# Reading a minibinder's interface with a bacterial acetyltransferase

The starting design is a 64-residue minibinder that lays its strands against helices and loops of its target, a bacterial protein acetyllysine N-acetyltransferase.

Target sequence, possibly a single domain: MMETCRLLKESLCEARFVVALSGAGLSTAAGIPDFRGKEGVYAKGLYDPYKTFDIGYFRQDPSHFFRFAKEFFSVYDKIRPTRGHLFLSALEREGKLKGVITQNIDGLHQLAGSQKVTEIHGSFFKGHCLACGREYPFQWMRETLREREELRCECGGVVKPDIVFFGEAVEGLSEAEDLARRADLFLVMGSSLTVQPAGFLPRLCSGKVVILNQGDVNFPQERTFLRFDQPIDRVVESLGY

Starting binder sequence: MKRFKQLTAEELDEFQERFGIPRQEGDFESDESVEFTVKDEDGTEYVLIINLDGPADAFVYEVN

A model of the two together, with the target as the first chain:
Amino acid sequence: MMETCRLLKESLCEARFVVALSGAGLSTAAGIPDFRGKEGVYAKGLYDPYKTFDIGYFRQDPSHFFRFAKEFFSVYDKIRPTRGHLFLSALEREGKLKGVITQNIDGLHQLAGSQKVTEIHGSFFKGHCLACGREYPFQWMRETLREREELRCECGGVVKPDIVFFGEAVEGLSEAEDLARRADLFLVMGSSLTVQPAGFLPRLCSGKVVILNQGDVNFPQERTFLRFDQPIDRVVESLGY
Amino acid sequence: MKRFKQLTAEELDEFQERFGIPRQEGDFESDESVEFTVKDEDGTEYVLIINLDGPADAFVYEVN
């Protein structure tokens, strides 16, 4: 780890266009359950992903999603940005990091002070009525679900948080592509790169790709400049952040 | 210029037929994706990416 940390420090000093991709591993370190993947809540049977996150099913019966949403909102007040989130925010303030692309929906990058965040799977921080399009803020949705079993618009339609469901288009793909292609240093943080399209993005980088992720990663070893198979917060601490 | 595009179900069917790619069947128990690299008659190379962790979501990247 000392040699790889030294090389990473050198790369950060030299880089002029740093881009990061963050995944579930950064959010689980903050105490938020992994929702996708082999170790996610879907694979463990806690939530049925079809009934919870399919847009067609939600339109017929939103109750499974709202059960999930109530749990997400109940833990949100206890969650704080990790050292990894703060590290990326600091790199942005230093003028090194030009954007974070995140698979996560939790808003922790923004809470850590990051300004340039591409949320490719959307966010819980606003929603809209599926019937009339009226927008609803996070605070309204959270407070309403404390008292109700679903979110209803004044028009009678169901309100859906603006996360990307199965059957919906991803967001920000063009922006994410532009960032990845311009990166001279691409940091993968807490992602196995198995969830697409985000997992493909590091391949677009012609510069150095550095991976901070425990466990398997779907990325060619010959294109990986540095690999840290350790807790992200330990690696970041070793960098002096 | 956008080289990375999400495909509709109809666009995916057309792409698979055009390049002879077998249909992929996803389910909510899978967490994998599959990739196919193909080249058209003009030499343009594409990577088709299909998620298998639910209804098949598909993306294409134009390499060159």
């Amino acid at each position: 780890m000392m040699e790889t940390c030294r090389l990473l420090k050198e790369s950060l000093c030299e880089a002029r266009f740093v881009v990061a991709l963050s995944g579930a591993g950064l959010s689980t370190a903050a105490g938020i359950p992994d929702f996708r993947g082999k170790e996610g809540v879907y694979a463990k049977g806690l939530y049925d992903p079809y009934k919870t996150f399919d847009i067609g099913y939600f339109r017929q019966d939103p109750s499974h999603f709202f059960r999930f949403a109530k749990e997400f909102f109940s833990v949100y007040d206890k969650i704080r940005p990790t050292r990894g989130h703060l590290f990326l925010s600091a790199l942005e303030r230093e003028g090194k990091l030009k954007g974070v692309i995140t698979q996560n929906i939790d808003g922790l990058h923004q809470l850590a002070g990051s300004q340039k965040v591409t949320e490719i799977h959307g966010s819980f921080f606003k929603g809209h009525c599926l019937a009339c399009g009226r927008e609803y803020p996070f605070q309204w949705m959270r407070e309403t679900l404390r008292e109700r079993e679903e979110l209803r618009c004044e028009c009678g339609g169901v309100v859906k948080p603006d996360i990307v469901f199965f059957g919906e288009a991803v967001e920000g793909l063009s922006e994410a592509e532009d960032l990845a292609r311009r990166a001279d240093l691409f940091l993968v943080m807490g992602s196995s790169l198995t969830v697409q399209p985000a997992g493909f993005l590091p391949r677009l980088c012609s510069g150095k790709v550095v991976i901070l992720n425990q466990g398997d990663v779907n990325f060619p070893q010959e294109r990986t400049f540095l690999r840290f198979d350790q807790p992200i917060d330990r690696v970041v601490e070793s960098l002096g952040y | 210029m956008k080289r990375f595009k999400q495909l509709t179900a109809e666009e995916l069917d057309e792409f698979q037929e055009r390049f002879g790619i077998p249909r992929q069947e996803g389910d909510f128990e899978s967490d994998e994706s599959v990739e196919f690299t193909v080249k058209d008659e003009d030499g343009t190379e594409y990577v088709l990416i299909i998620n298998l962790d639910g209804p098949a979501d598909a993306f294409v990247y134009e390499v060159n």

Nothing here is measured; every structure and outcome is computed.

Binder Phe4, Ile49, Phe59 and Tyr61 cover a largely nonpolar patch around target Pro197 and Phe200. To one side, binder Phe28 reaches from a loop to target Tyr50 and Phe166. Each variant is made from, and compared with, the current lead, meaning the best binder design so far.

## The first strand and the flanking loop

Q: Does Q6M weaken or strengthen binding to the target?

A: It weakens predicted binding. Binder Gln6, on the first strand, rests on target Ala169 and hydrogen-bonds to the backbone of target Val170. Methionine touches Val170 but has no amide to replace that bond, a likely cause of the loss. Binder Phe59 also loses contact with Val170.

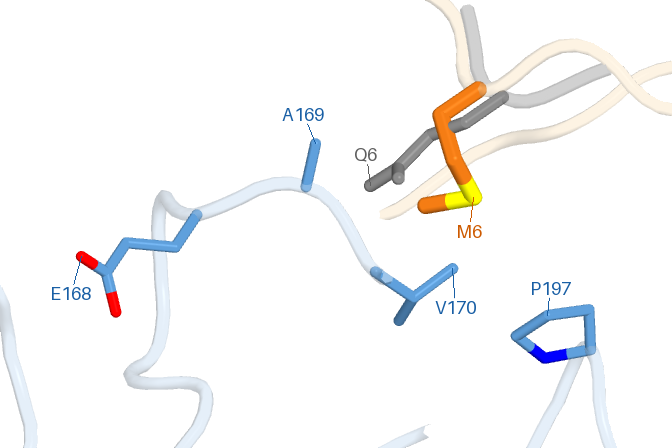
Q6M is shown beside target Glu168, Ala169, Val170 and Pro197, with the old side chain gray, the new one orange and target residues blue. The close-ups each come from a single predicted structure, whose polar contacts are dashed; a bond that most other predictions lack is treated as absent in the text.

Q: Does F28P reduce how well the binder holds onto the target?

A: Yes, the modelled hold is reduced. Proline keeps this loop position against target Tyr50 but no longer reaches target Phe166. Binder Asp53 picks up contact with Phe166, apparently a poor substitute for an aromatic ring in this design.

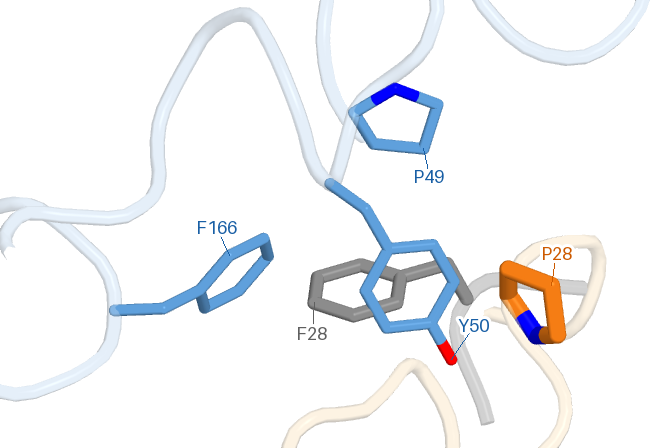
F28P is shown with target Pro49, Tyr50 and Phe166.

## The strands and the nonpolar patch

Q: Would you expect F28M/E32P/I49S to help this binder engage the target?

A: No, it should hinder engagement greatly, and no reliable bound arrangement emerges. In the current lead, binder Ile49 on the third strand lies against target Gln196 and Phe200, while binder Glu32 only grazes target Lys38. A small, polar serine may leave Phe200 poorly covered, but the loss of binder Phe28's ring and the new loop proline could also contribute.

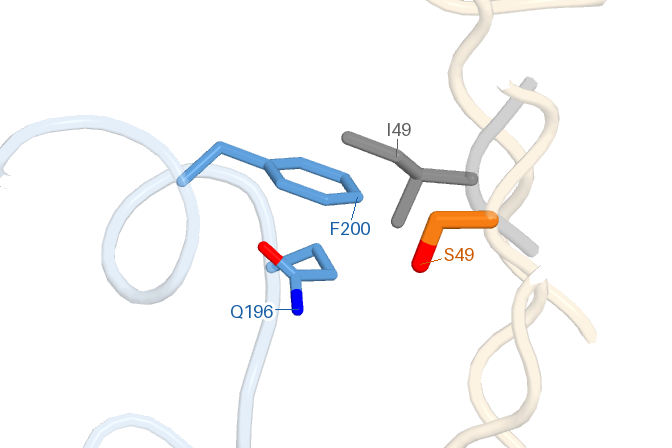
I49S is shown with target Gln196 and Phe200.

Q: Can you say whether F59N hurts or helps binding?

A: It hurts predicted binding badly, leaving the binder's placement uncertain. Binder Phe59, on the fourth strand, sits against target Val170 and Pro197. These nonpolar side chains offer an amide no hydrogen-bond partner, so the shorter asparagine probably gives up packing for little return.

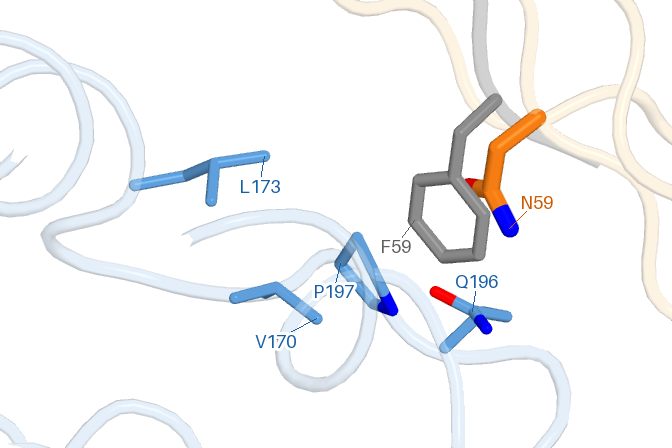
F59N is shown with target Val170, Leu173, Gln196 and Pro197.

Q: Does S33R weaken or strengthen binding?

A: It weakens binding in the prediction. Binder Ser33, on the second strand, just brushes target Thr194 and Gln196, whereas arginine settles against Gln196. The added contact does not explain the decline.

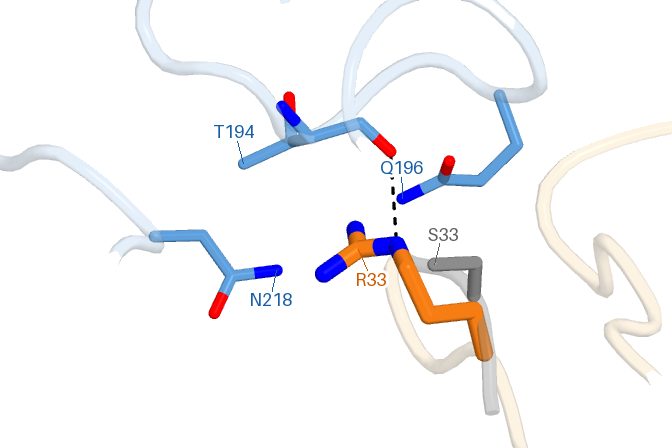
S33R is shown with target Thr194, Gln196 and Asn218.

Q: Does Q6V loosen the binder's hold?

A: Yes, the predicted hold is far looser, and the complex cannot be modelled with confidence. Valine's short, branched side chain cannot reproduce binder Gln6's hydrogen bond to the backbone of target Val170. With methionine also faring worse, this position seems to need polar reach.

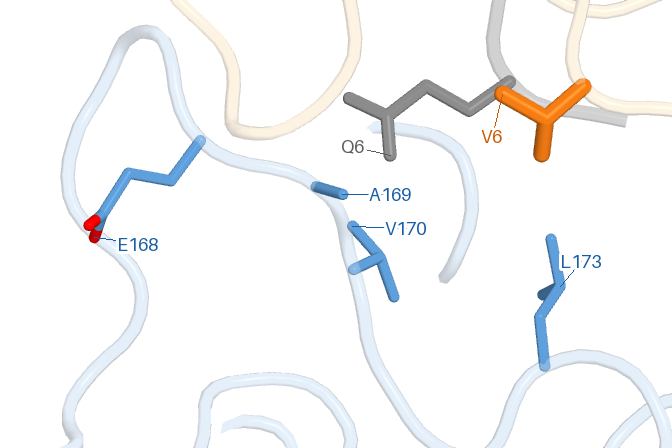
Q6V is shown with target Glu168, Ala169, Val170 and Leu173.

Q: Would you expect R3L/F4H/E32D to help engagement?

A: No, it should hinder it severely; no dependable placement is found. Binder Arg3 and Phe4 both make backbone hydrogen bonds to target Glu177, and Phe4 nestles among target Leu173, Pro197, Phe200 and Leu201. Histidine may be too polar for that pocket. Leucine removes a positive charge near target Arg181 and aspartate shortens a peripheral side chain, but the separate effects cannot be untangled.

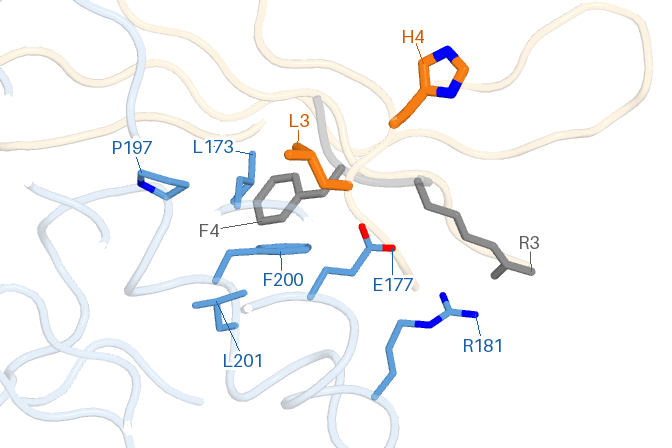
F4H and R3L, laid onto the earlier design's pose, are shown with target Leu173, Glu177, Arg181, Pro197, Phe200 and Leu201.

## The loop facing target Phe166

Q: Does P55L hurt or help binding?

A: It hurts computed binding, so the starting design is still the current lead. Binder Pro55 lightly touches target Asp54 and Phe166, and leucine is similarly marginal against target Asp54 and Gly167. These contacts explain little; proline's rigid ring may help shape the binder loop.

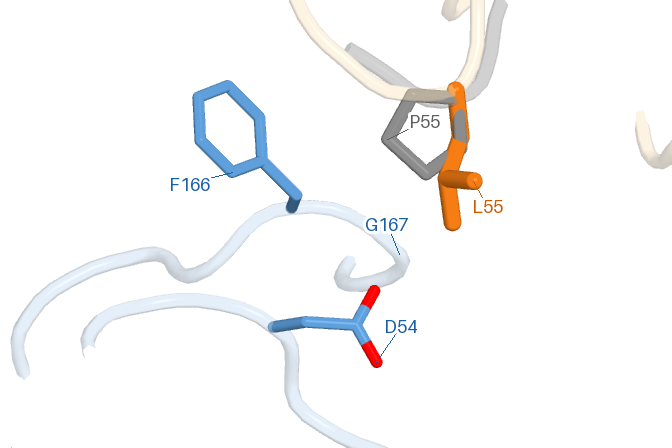
P55L is shown with target Asp54, Phe166 and Gly167.

Q: Does G54Y weaken or strengthen binding?

A: It strengthens predicted binding, and this variant becomes the current lead. Binder Gly54 has no lasting contact with the target. Tyrosine lies against target Phe166 and Gly167 and hydrogen-bonds to target Asp54, so a ring with a polar tip appears to suit this mixed surface. Elsewhere, binder Ser33, Asp53 and Tyr61 gain packing against target Gln196, Phe166 and Arg181, respectively.

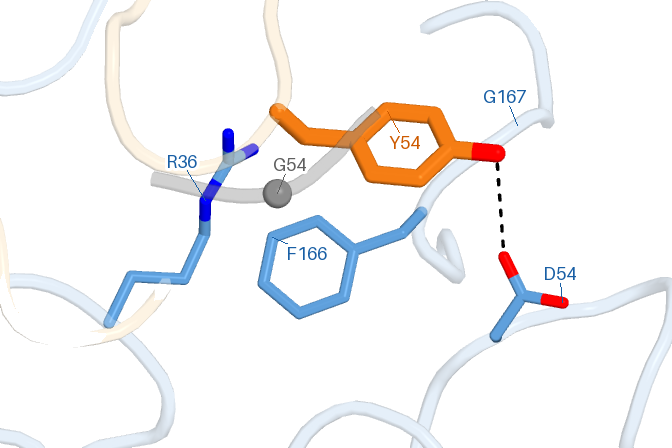
G54Y is shown with target Arg36, Asp54, Phe166 and Gly167.

## The helices around target Phe200

Q: Does Y61F reduce the binder's hold on the target?

A: Yes, the modelled hold falls sharply. On the fourth strand, phenylalanine still covers target Phe200 and Leu204, but loses tyrosine's hydrogen bond and packing with target Arg181. Binder Arg3 also loses its backbone bond to target Glu177, while binder Phe4 and Ser33 lose packing against target Glu177 and Gln196, respectively. The hydroxyl probably helps anchor this edge of the interface.

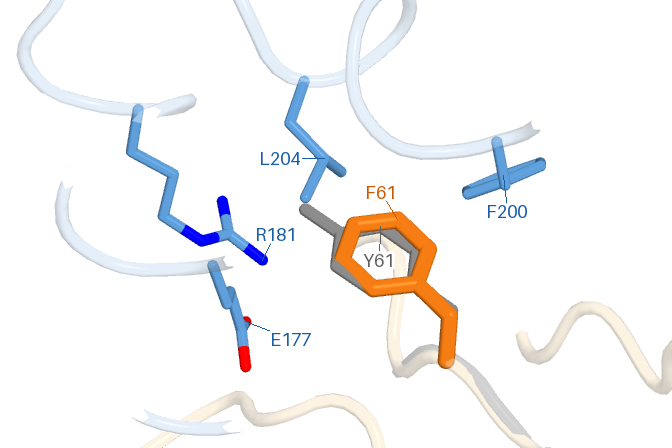
Y61F is shown with target Glu177, Arg181, Phe200 and Leu204.

Q: Would you expect V47I to help the binder engage?

A: No, it should hinder engagement greatly. Binder Val47, on the third strand, only skims target Phe200 in the current lead. Isoleucine presses against that ring, and the binder shifts. Binder Lys2 gains a backbone bond to target Arg181, and binder Arg3 trades its backbone bond to target Glu177 for a salt bridge, but binder Phe4 loses target Pro197 and Leu201. The extra bulk seems to spoil the seating.

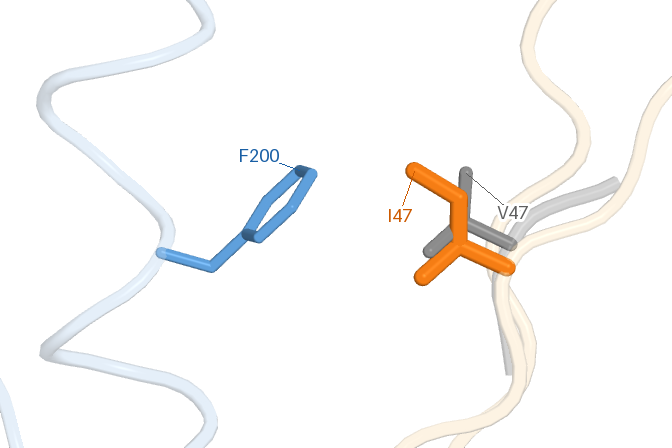
V47I is shown with target Phe200.

Q: Can you say whether F4K/E35H/Y54M hurts or helps?

A: It hurts predicted binding severely, with no trustworthy complex to inspect. Lysine brings charge to binder Phe4's largely nonpolar pocket, histidine removes the acid that pairs with target Arg203, and methionine lacks binder Tyr54's ring and hydroxyl. Any of these could be costly.

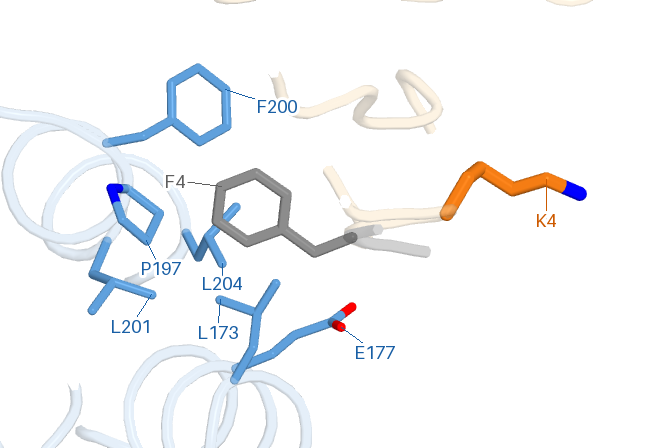
F4K, laid onto the earlier design's pose, is shown with target Leu173, Glu177, Pro197, Phe200, Leu201 and Leu204.

Q: Does K2S/F4L/F28P weaken or strengthen binding?

A: It strengthens predicted binding, and these edits join G54Y in the current lead. Where binder Lys2 leans on target Ser174, serine hydrogen-bonds to target Glu177. Binder Leu4 touches less of the pocket than phenylalanine, yet keeps target Leu173, Phe200 and the backbone bond to Glu177. Binder Pro28 gives up target Pro49 and Phe166 but retains target Tyr50, which now also meets binder Asp53 and Tyr54.

F28P alone is unfavorable in the starting design. It may be tolerated here because binder Tyr54 covers target Phe166, or the other edits may outweigh its cost. No single edit can be given the credit.

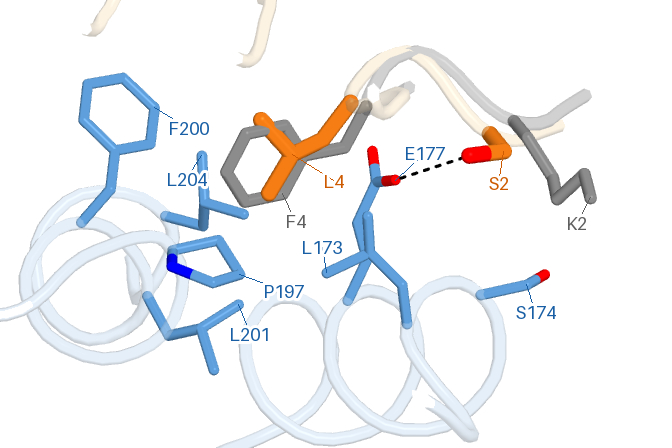
F4L and K2S are shown with target Leu173, Ser174, Glu177, Pro197, Phe200, Leu201 and Leu204.

## The rim beside target Tyr50

Q: Does S33K/D53G/Y54W reduce how well the binder holds on?

A: Yes, the computed hold is greatly reduced. Binder Trp54 keeps a hydrogen bond to target Asp54 and spreads across target Pro49, Tyr50 and Phe166. However, binder Gly53 loses aspartate's contacts with target Tyr50 and Phe166, and binder Lys33 exchanges serine's bond to target Gln196 for one to the backbone of target Thr194. Binder Asn51 and Asp57 also lose their bonds to the target backbone. The disrupted polar network may explain the drop, though no edit is isolated.

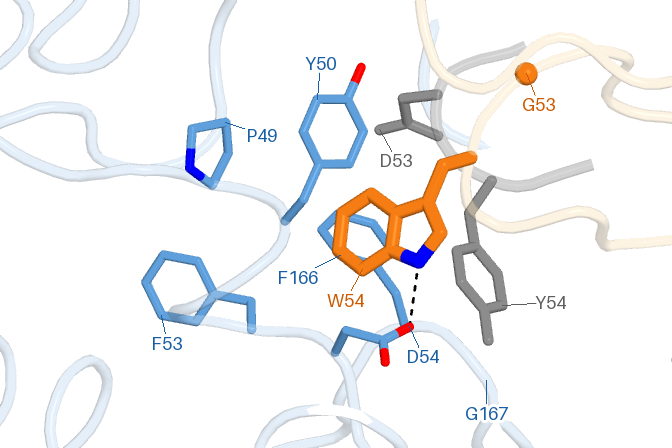
Y54W and D53G are shown with target Pro49, Tyr50, Phe53, Asp54, Phe166 and Gly167.

Q: Would you expect Y54P to help engagement?

A: No, it should hinder it. Proline scarcely reaches target Tyr50 and Phe166 and loses tyrosine's hydrogen bond to target Asp54. Backbone bonds from binder Asp31 to target Thr194 and from binder Asp53 to target Tyr50 also disappear. Proline probably both underfills the site and constrains the loop.

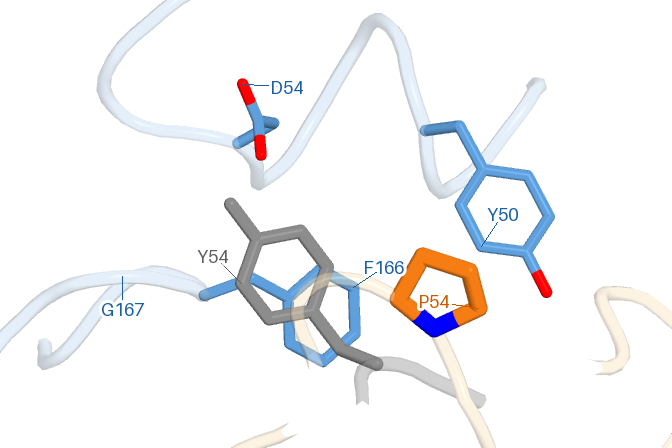
Y54P is shown with target Tyr50, Asp54, Phe166 and Gly167.

## The whole interface

The best design carries K2S/F4L/F28P/G54Y. It is predicted to bind far better than the start, and its interface is modelled with confidence.

Final binder sequence: MSRLKQLTAEELDEFQERFGIPRQEGDPESDESVEFTVKDEDGTEYVLIINLDYPADAFVYEVN

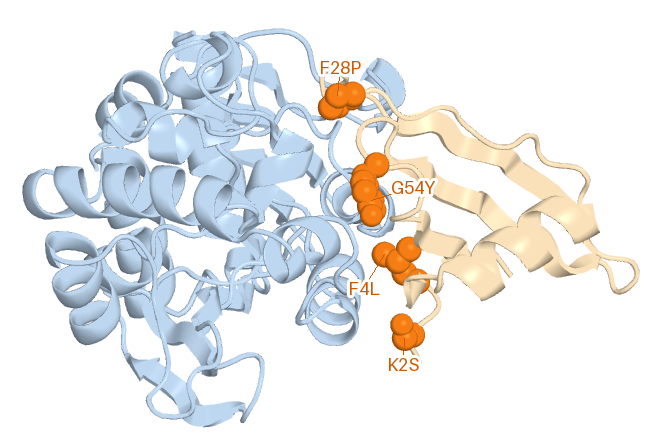
The final complex is shown with the target pale blue, the binder pale orange and the side chains changed by K2S/F4L/F28P/G54Y as orange spheres.

The predictions favor a nonpolar center bordered by well-placed polar groups. Binder positions 4, 49 and 59 cover the patch around target Leu173, Pro197 and Phe200 with hydrophobic side chains, and the evidence is most direct for Phe59. Position 4 accommodates phenylalanine or, alongside Ser2 and Pro28, leucine.

Around that center, the predictions favor binder Gln6 for reaching the target backbone, binder Tyr61 for bonding to target Arg181, and binder Tyr54 for covering target Phe166 while bonding to target Asp54. They also favor keeping binder Ser33 small, Val47 no bulkier and Pro55 in its loop. They argue against polar or charged replacements in the center, against stripping hydrogen-bonding groups from the rim, and against adding bulk merely to gain contact.